The starting design is a nanobody that rests all three CDR loops against helices and loops of a zinc finger CGNR domain-containing protein from Amycolatopsis.

Target: MTWEKDRPAAAEFHRVPAPLVPVFDFVNTLDARSFGGRSTSDDLADWLGEHTEDEAALAVRLRTALRQLTEANRDGTTKNPAGFAALAAELPLEARVRGLAPVDGGCRGRLEELLASVVIATADGSWARMKTCGAPDCQWVFYDHSKPRNARWCSTAGCGNRMKTRAYRARG

Starting design: QLQLVESGGGLVQAGGSMRLSCAASGTYMFSKMGWHRQAPGKQRELVAKIMGGVTKYDDSVKGRFTISRDNTKNTVYLQMNSLKVEDTAVYYCAARPRPSGAEDYWGQGTQVTVSS

This is the structural model for those sequences.
Amino acid sequence: MTWEKDRPAAAEFHRVPAPLVPVFDFVNTLDARSFGGRSTSDDLADWLGEHTEDEAALAVRLRTALRQLTEANRDGTTKNPAGFAALAAELPLEARVRGLAPVDGGCRGRLEELLASVVIATADGSWARMKTCGAPDCQWVFYDHSKPRNARWCSTAGCGNRMKTRAYRARG
Amino acid sequence: QLQLVESGGGLVQAGGSMRLSCAASGTYMFSKMGWHRQAPGKQRELVAKIMGGVTKYDDSVKGRFTISRDNTKNTVYLQMNSLKVEDTAVYYCAARPRPSGAEDYWGQGTQVTVSS
């Protein structure tokens, strides 16, 4: 592990808005990074803790849908994932004066809280900054701190430079 | 620079208790924190981890050890009760920072010695 080269952007991640931190952790339970000899991993079971098979299936569906949304955010598109309405119907929320509350307890309630956070963040504009890294061998979800909201890479010094170098060498 | 600093180790009699602390430097936020240990001649093994308030323990310490986290101080604790000679090891703090993902950071380790 080459710590010093891979850490210049570490100070930026602590700016994820507090309501989105659980969503950030949840979507990044899938780690698909394969560059630099990395092996992929999946921490969803750690996130879920004690759960039923139905709850695990819901969690996988939700994570997949949220990662499709963060890809859309990176790409500037607005399409909802297929089947999102049916998924959302299984994660009911109760309106409150100051937000949205889960209907269910336990693991399902935790998934409902994630959806609530995404809905509120969509309304306040911050959800659009949650993005999947544009590097095909990375796909880490990150929060875009740039003022023009146009970041495509989880780290400019890391994946950004890697992809620019690749593109330069590919030109004839 | 990220550093994880363990404290609280030392010598304790079997049946006794000890509390380890691990503090992270800086303003880093972590998705997962935990404790591992390595006895002489053995491979490093997971003791306990905490992610999003969910805890998991190795079977050998379940019921005796408790992991907890203070997010306001970026600190994780390991309360070790009913210590056995078999718990003697170097205990390492590990943490996964949110922006980097799967790369675990490790502390220097703190020695726990349980005497009979």
């Amino acid at each position: 592990m080459t710590w010093e080269k891979d850490r210049p952007a570490a100070a930026e991640f602590h700016r994820v808005p507090a309501p989105l931190v659980p969503v950030f952790d949840f979507v990044n339970t899938l780690d698909a990074r394969s560059f630099g000899g990395r092996s992929t991993s999946d921490d969803l079971a750690d996130w879920l803790g004690e759960h039923t098979e139905d709850e695990a299936a819901l969690a996988v569906r939700l994570r997949t849908a949220l990662r499709q949304l963060t890809e859309a955010n990176r790409d500037g598109t607005t399409k909802n994932p297929a089947g999102f309405a049916a998924l959302a119907a299984e994660l009911p929320l109760e309106a409150r004066v100051r937000g949205l509350a889960p209907v269910d307890g336990g693991c399902r309630g935790r998934l409902e809280e994630l959806l609530a956070s995404v809905v509120i963040a969509t309304a306040d504009g911050s959800w659009a900054r949650m993005k999947t890294c544009g590097a095909p061998d990375c796909q880490w979800v990150f929060y875009d701190h740039s003022k023009p909201r146009n970041a495509r890479w989880c780290s400019t010094a890391g994946c950004g430079n890697r992809m620019k170098t690749r593109a330069y060498r590919a030109r004839g | 620079q990220l550093q994880l600093v363990e404290s609280g180790g030392g010598l304790v009699q079997a049946g006794g208790s000890m509390r380890l602390s691990c503090a992270a430097s800086g303003t880093y936020m972590f998705s997962k924190m935990g404790w591992h240990r390595q006895a002489p001649g053995k491979q490093r093994e997971l003791v306990a981890k905490i992610m999003g308030g969910v805890t998991k323990y190795d079977d050998s310490v379940k019921g005796r050890f408790t992991i907890s986290r203070d997010n306001t101080k970026n600190t994780v604790y390991l309360q070790m009760n009913s210590l056995k000679v078999e718990d003697t090891a170097v205990y390492y703090c590990a943490a996964r920072p949110r922006p980097s993902g799967a790369e675990d950071y490790w502390g220097q380790g703190t020695q726990v010695t349980v005497s009979s």

With each chain numbered sequentially, binder Lys32, Lys49 and Arg96 form salt bridges with an acidic patch, target Asp43 and Asp46. Binder Met51 lies against target Asp46 and Trp47, while binder Arg98 crosses a hydrophobic surface and pairs with target Asp25. All structures and binding effects here are computed, not measured.

Each trial alters the template, the best design so far. Mutated residues belong to the binder, and their contact partners to the target.

Trial 1. Valine 54 grazes Asp46, Trp47, Gly49 and Arg110. What happens on mutating it to tyrosine?

Prediction: The variant scores far below the template and has no reliable pose. The large ring probably lacks room here.

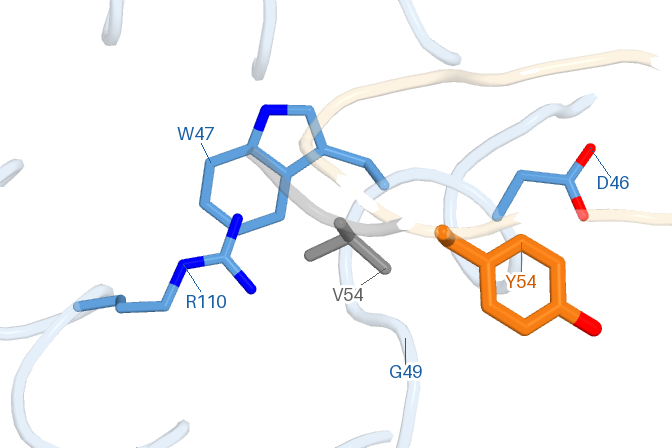
Valine 54 (gray) to tyrosine (orange), with target Asp46, Trp47, Gly49 and Arg110 in blue. Here and below, any dashes link polar atoms that lie close in one sampled model; the discussion ignores those that don't recur across predictions.

Trial 2. Lysine 56 lightly touches Asp46. How does lysine 56 to leucine fare?

Prediction: The computed effect is neutral, and the template stays. The pose shifts, with leucine also brushing Asp46, suggesting that the positive charge contributes little.

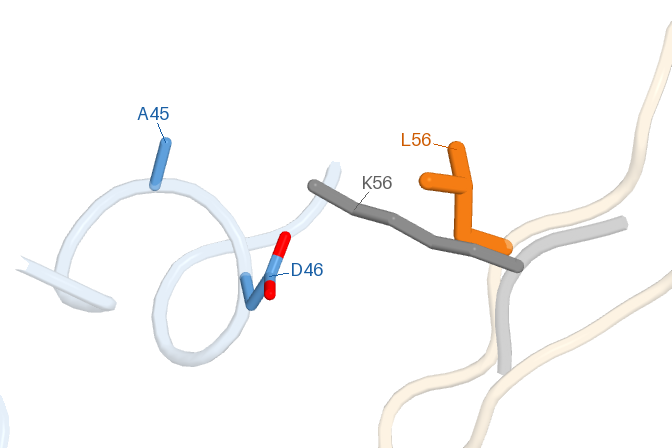
Lysine 56 to leucine, beside target Ala45 and Asp46.

Trial 3. Tyrosine 28 rests on Ala10. Arginine 98 contacts Phe13, Val21 and Phe24, pairs with Asp25 and has a backbone hydrogen bond to Trp140. What follows from tyrosine 28 to isoleucine plus arginine 98 to asparagine?

Prediction: The pair is predicted to diminish binding, and its placement is uncertain. Short, neutral asparagine probably cannot replace arginine's reach and charge, though either mutation could be responsible.

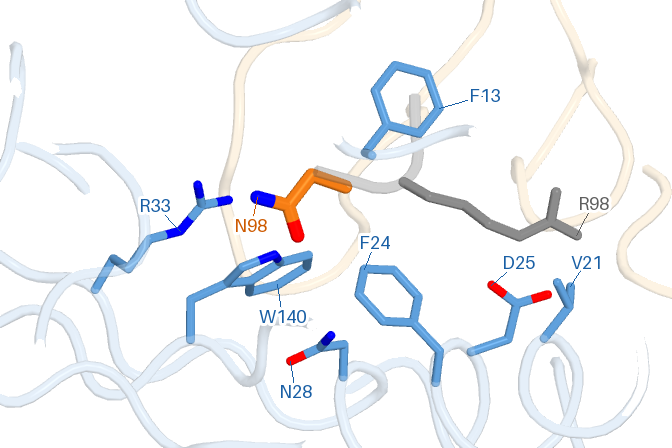
Arginine 98 to asparagine, overlaid on the template's pose near target Phe13, Phe24 and Asp25.

Trial 4. Serine 31 skims Asp25, while alanine 102 meets Asp31 through packing and a backbone hydrogen bond. What about serine 31 to lysine with alanine 102 to histidine?

Prediction: The calculation strongly disfavors them and finds no dependable pose. Both add bulk, so either site might be crowded.

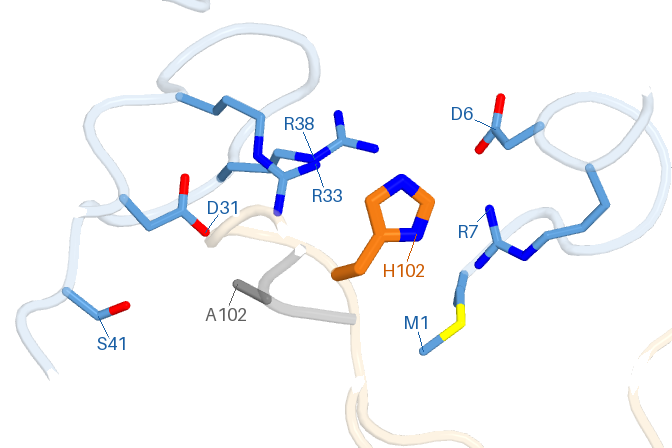
Alanine 102 to histidine, overlaid on the template's pose near target Asp31, Arg33 and Arg38.

Trial 5. What does serine 31 to lysine, next to Asp25, do alone?

Prediction: It scores far below the template, again without a settled pose, so it is damaging even without the histidine. Lysine complements aspartate in charge, but fit probably matters more here.

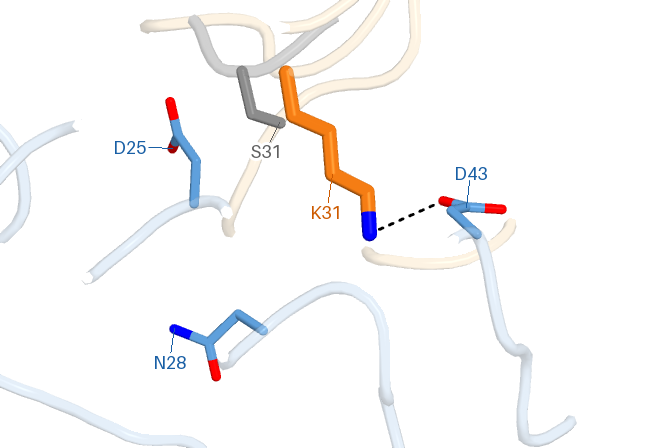
Serine 31 to lysine, with target Asp25, Asn28 and Asp43.

Trial 6. Back at the light contact with Trp47 and its neighbors, how does valine 54 to proline compare?

Prediction: The predicted effect is strongly negative, with no clear pose. Proline is close to valine in size, so its constrained backbone and missing amide hydrogen may be distorting CDR2.

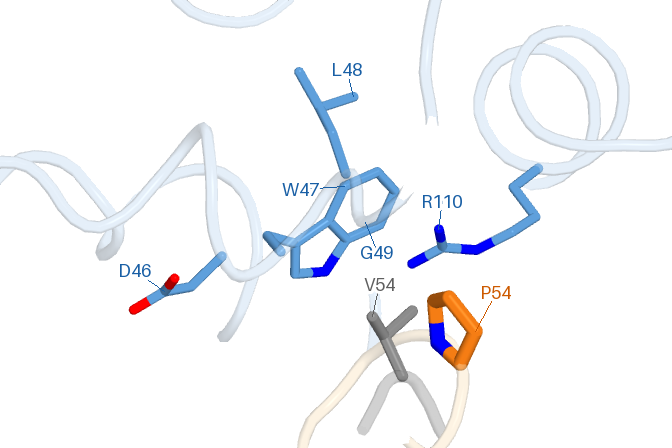
Valine 54 to proline, near target Trp47, Gly49 and Arg110.

Trial 7. Lysine 56 brushes Asp46, and glycine 101 grazes Asp31, Arg33 and Trp140. What comes of lysine 56 to glutamate with glycine 101 to glutamine?

Prediction: The combination is computed to be unfavorable and cannot be placed reliably. Since leucine is tolerated at 56, losing lysine is an unlikely cause. Glutamate may repel Asp46, or CDR3 may need glycine's compactness.

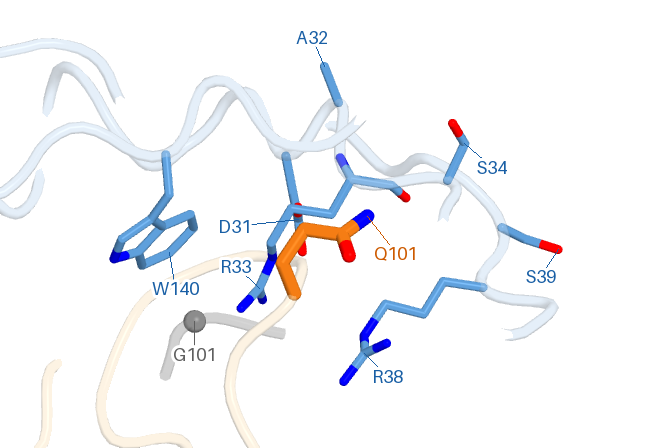
Glycine 101 to glutamine, overlaid on the template's pose near target Asp31, Arg33 and Trp140.

Trial 8. Arginine 98 pairs with Asp25, and alanine 102 sits against Asp31. How do arginine 98 to tyrosine and alanine 102 to aspartate fare together?

Prediction: They are predicted to diminish binding greatly, leaving the pose unresolved. Removing a salt bridge and adding an acid near Asp31 could both hurt, and this trial cannot separate them.

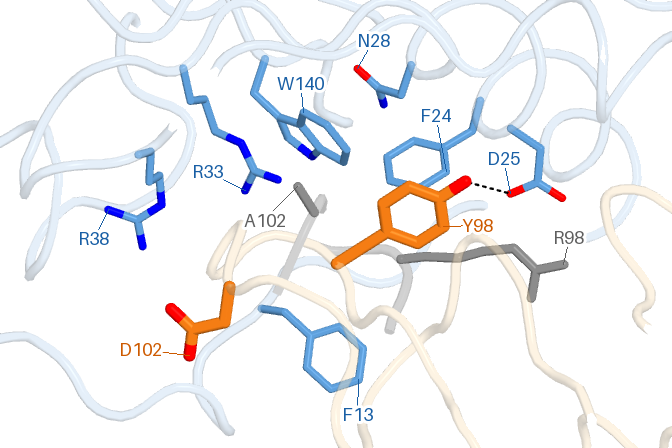
Arginine 98 to tyrosine and alanine 102 to aspartate, with target Phe24, Asp25 and Arg33.

Trial 9. Serine 100 has a backbone hydrogen bond to Arg33. What is the effect of serine 100 to proline?

Prediction: It is predicted to boost binding, and the variant becomes the template. In a shifted pose, proline lies against Trp140 and Cys154. Binder Ala102 gains a backbone hydrogen bond to target Arg33, and binder Arg96 gains a salt bridge to target Asp31, while also approaching the like charge of Arg33. The ring plausibly supplies nonpolar contact and steadies CDR3.

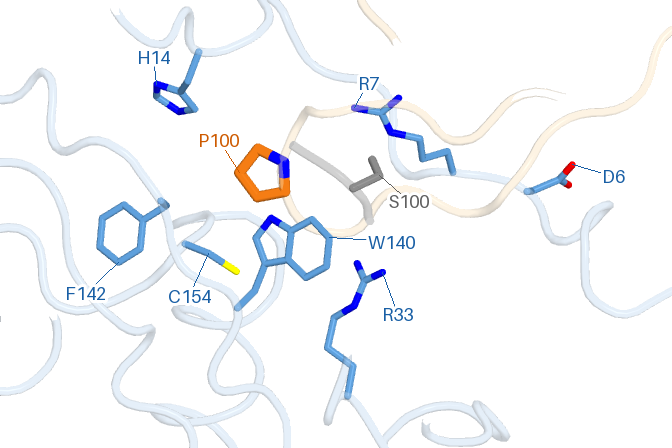
Serine 100 to proline, with target Arg33, Trp140 and Cys154.

Trial 10. Serine 31 now sits against Asp25. What happens with serine 31 to glycine?

Prediction: The mutation is computed to be highly unfavorable, and no trustworthy pose emerges. Taken with the lysine result, this suggests that the site needs a small side chain; glycine may give up the contact and loosen CDR1.

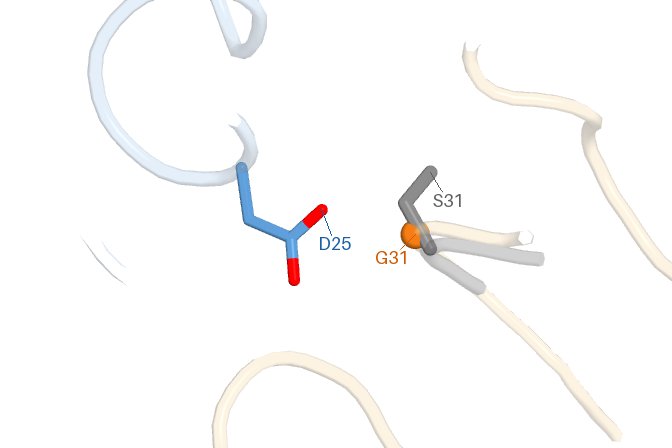
Serine 31 to glycine, beside target Asp25.

Trial 11. Threonine 27 has no lasting target contact. How does threonine 27 to methionine compare?

Prediction: It scores about level with the template and is not kept. Methionine meets His14 through packing and a backbone hydrogen bond. However, the pose shifts, and binder Ala102 loses its bond to target Arg33, as does binder Glu103 its salt bridge to target Arg38. Gains and losses may cancel.

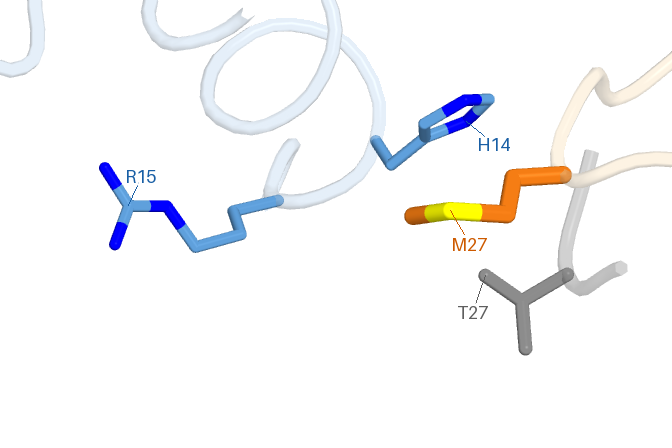
Threonine 27 to methionine, near target His14 and Arg15.

Trial 12. Valine 54 still skims Asp46, Trp47, Gly49 and Arg110, while tyrosine 105 has no steady partner. What about valine 54 to asparagine with tyrosine 105 to tryptophan?

Prediction: The pair scores below the template. Asparagine hydrogen-bonds to the Trp47 backbone and contacts Gly49, and the new tryptophan meets Arg7, but the shifted pose loses the bond from binder Ala102 to target Arg33. These contacts do not clearly explain the result, although a preference for valine would fit every trial at 54.

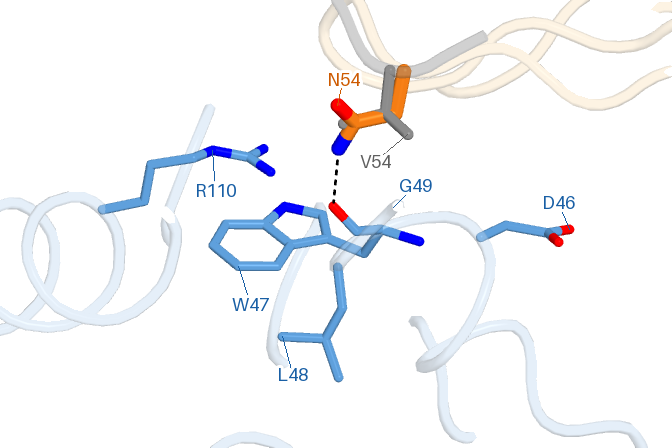
Valine 54 to asparagine, with target Trp47 and Gly49.

Trial 13. Methionine 51 rests on Asp46 and Trp47, and aspartate 104 has no stable contact. What follows from methionine 51 to arginine plus aspartate 104 to tryptophan?

Prediction: The predicted effect is sharply negative, with no credible pose. Arginine may be costly to bury despite the nearby acids, or tryptophan may disturb CDR3.

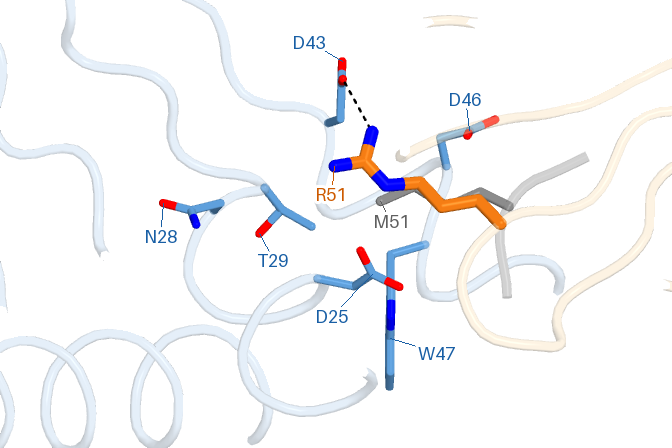
Methionine 51 to arginine, near target Asp25, Asp46 and Trp47.

Trial 14. Methionine 51 contacts Asp46 and Trp47, and proline 99 leans on Phe13. How do methionine 51 to phenylalanine and proline 99 to glycine fare?

Prediction: The calculation favors the pair, and both enter the template. Phenylalanine keeps methionine's partners and adds Asp25 and Thr29, while glycine makes a backbone hydrogen bond to Trp140. As the pose shifts, binder Pro97, Pro100 and Tyr105 reach target Phe13, Pro8 and Arg7, respectively. Binder Arg96 leaves target Asp31 and Arg33, and binder Pro100 leaves target Trp140. The aromatic ring may fill its site more fully, but neither mutation is tested alone.

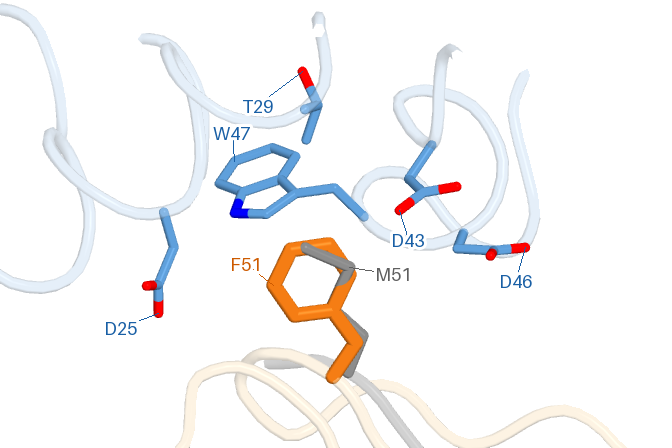
Methionine 51 to phenylalanine, with target Asp25, Thr29, Asp46 and Trp47.

Trial 15. Methionine 29 grazes His14, and glycine 99 has its backbone bond to Trp140. What comes of methionine 29 to serine with glycine 99 to valine?

Prediction: The variant scores above the template and replaces it. Serine settles against His14, and valine against Pro8 and Phe13. Binder Pro100 gains packing with target Arg33 and Trp140, while binder Tyr28 and Pro97 lose target Phe13. Valine may cover this nonpolar patch better, and serine may allow a closer fit, though their shares are unknown.

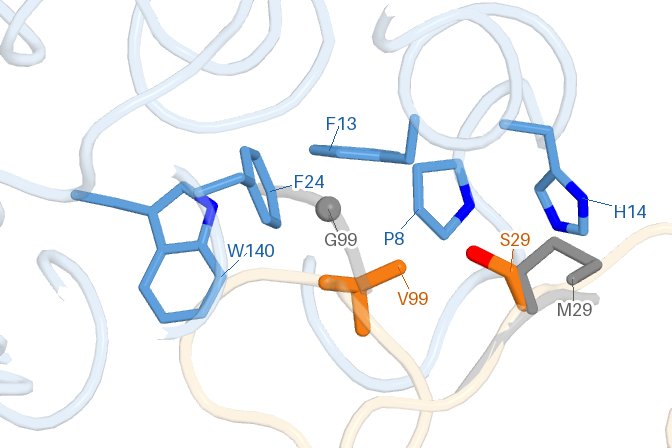
Methionine 29 to serine and glycine 99 to valine, with target Pro8, Phe13 and His14.

Trial 16. Arginine 96 pairs with Asp43. Proline 100 contacts Phe13, Arg33 and Trp140, with a backbone hydrogen bond to Arg33. What about arginine 96 to histidine plus proline 100 to methionine?

Prediction: The pair is computed to be unfavorable, so the template stays. Histidine only brushes Arg33 and Trp140, while methionine spreads over Arg33, Phe35, Cys138, Trp140 and Cys154. That broader packing may not repay the loss of the salt bridge or of proline's rigidity.

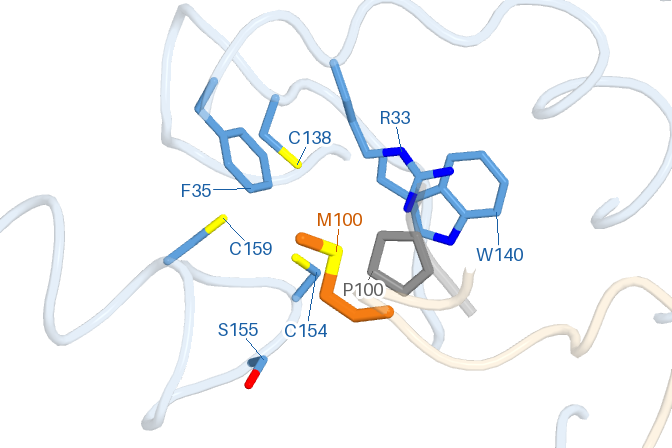
Proline 100 to methionine, with target Arg33, Phe35, Trp140 and Cys154.

The best design overall carries methionine 29 to serine, methionine 51 to phenylalanine, proline 99 to valine and serine 100 to proline. It scores far above the start and has a confidently predicted interface.

Final design: QLQLVESGGGLVQAGGSMRLSCAASGTYSFSKMGWHRQAPGKQRELVAKIFGGVTKYDDSVKGRFTISRDNTKNTVYLQMNSLKVEDTAVYYCAARPRVPGAEDYWGQGTQVTVSS

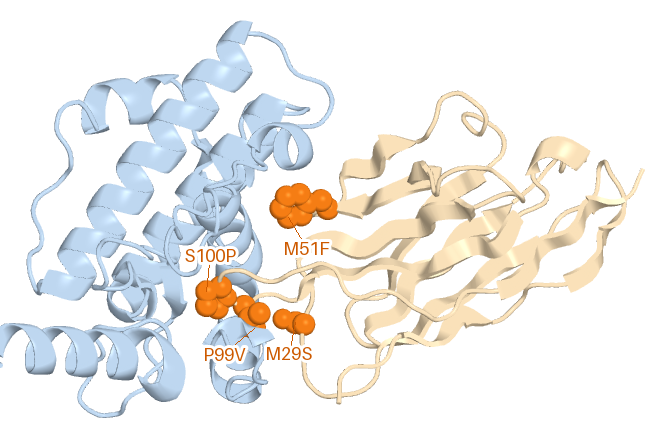
The final complex, with the target pale blue, the binder pale orange and side chains that differ from the start as orange spheres.

The predictions favor a binder that meets this target's acids with well-placed positive charges: Lys32, Lys49 and Arg96 at target Asp43 and Asp46, and Arg98 at target Asp25. They also favor nonpolar packing, with aromatic Phe51 against target Thr29 and Trp47, compact Val99 on target Pro8 and Phe13, and rigid Pro100 against target Arg33 and Trp140. A small Ser29 fits beside target His14. Of the retained mutations, only proline at 100 shows its benefit in isolation.

The calculations argue for keeping binder Ser31 and Val54, avoiding lysine or glycine at 31 and tyrosine or proline at 54. Paired mutations caution, less firmly, against replacing binder Arg96 or Arg98, enlarging Gly101 or Ala102, or putting a charge at 51. Extra contacts or a nearby opposite charge are not enough by themselves to improve predicted binding.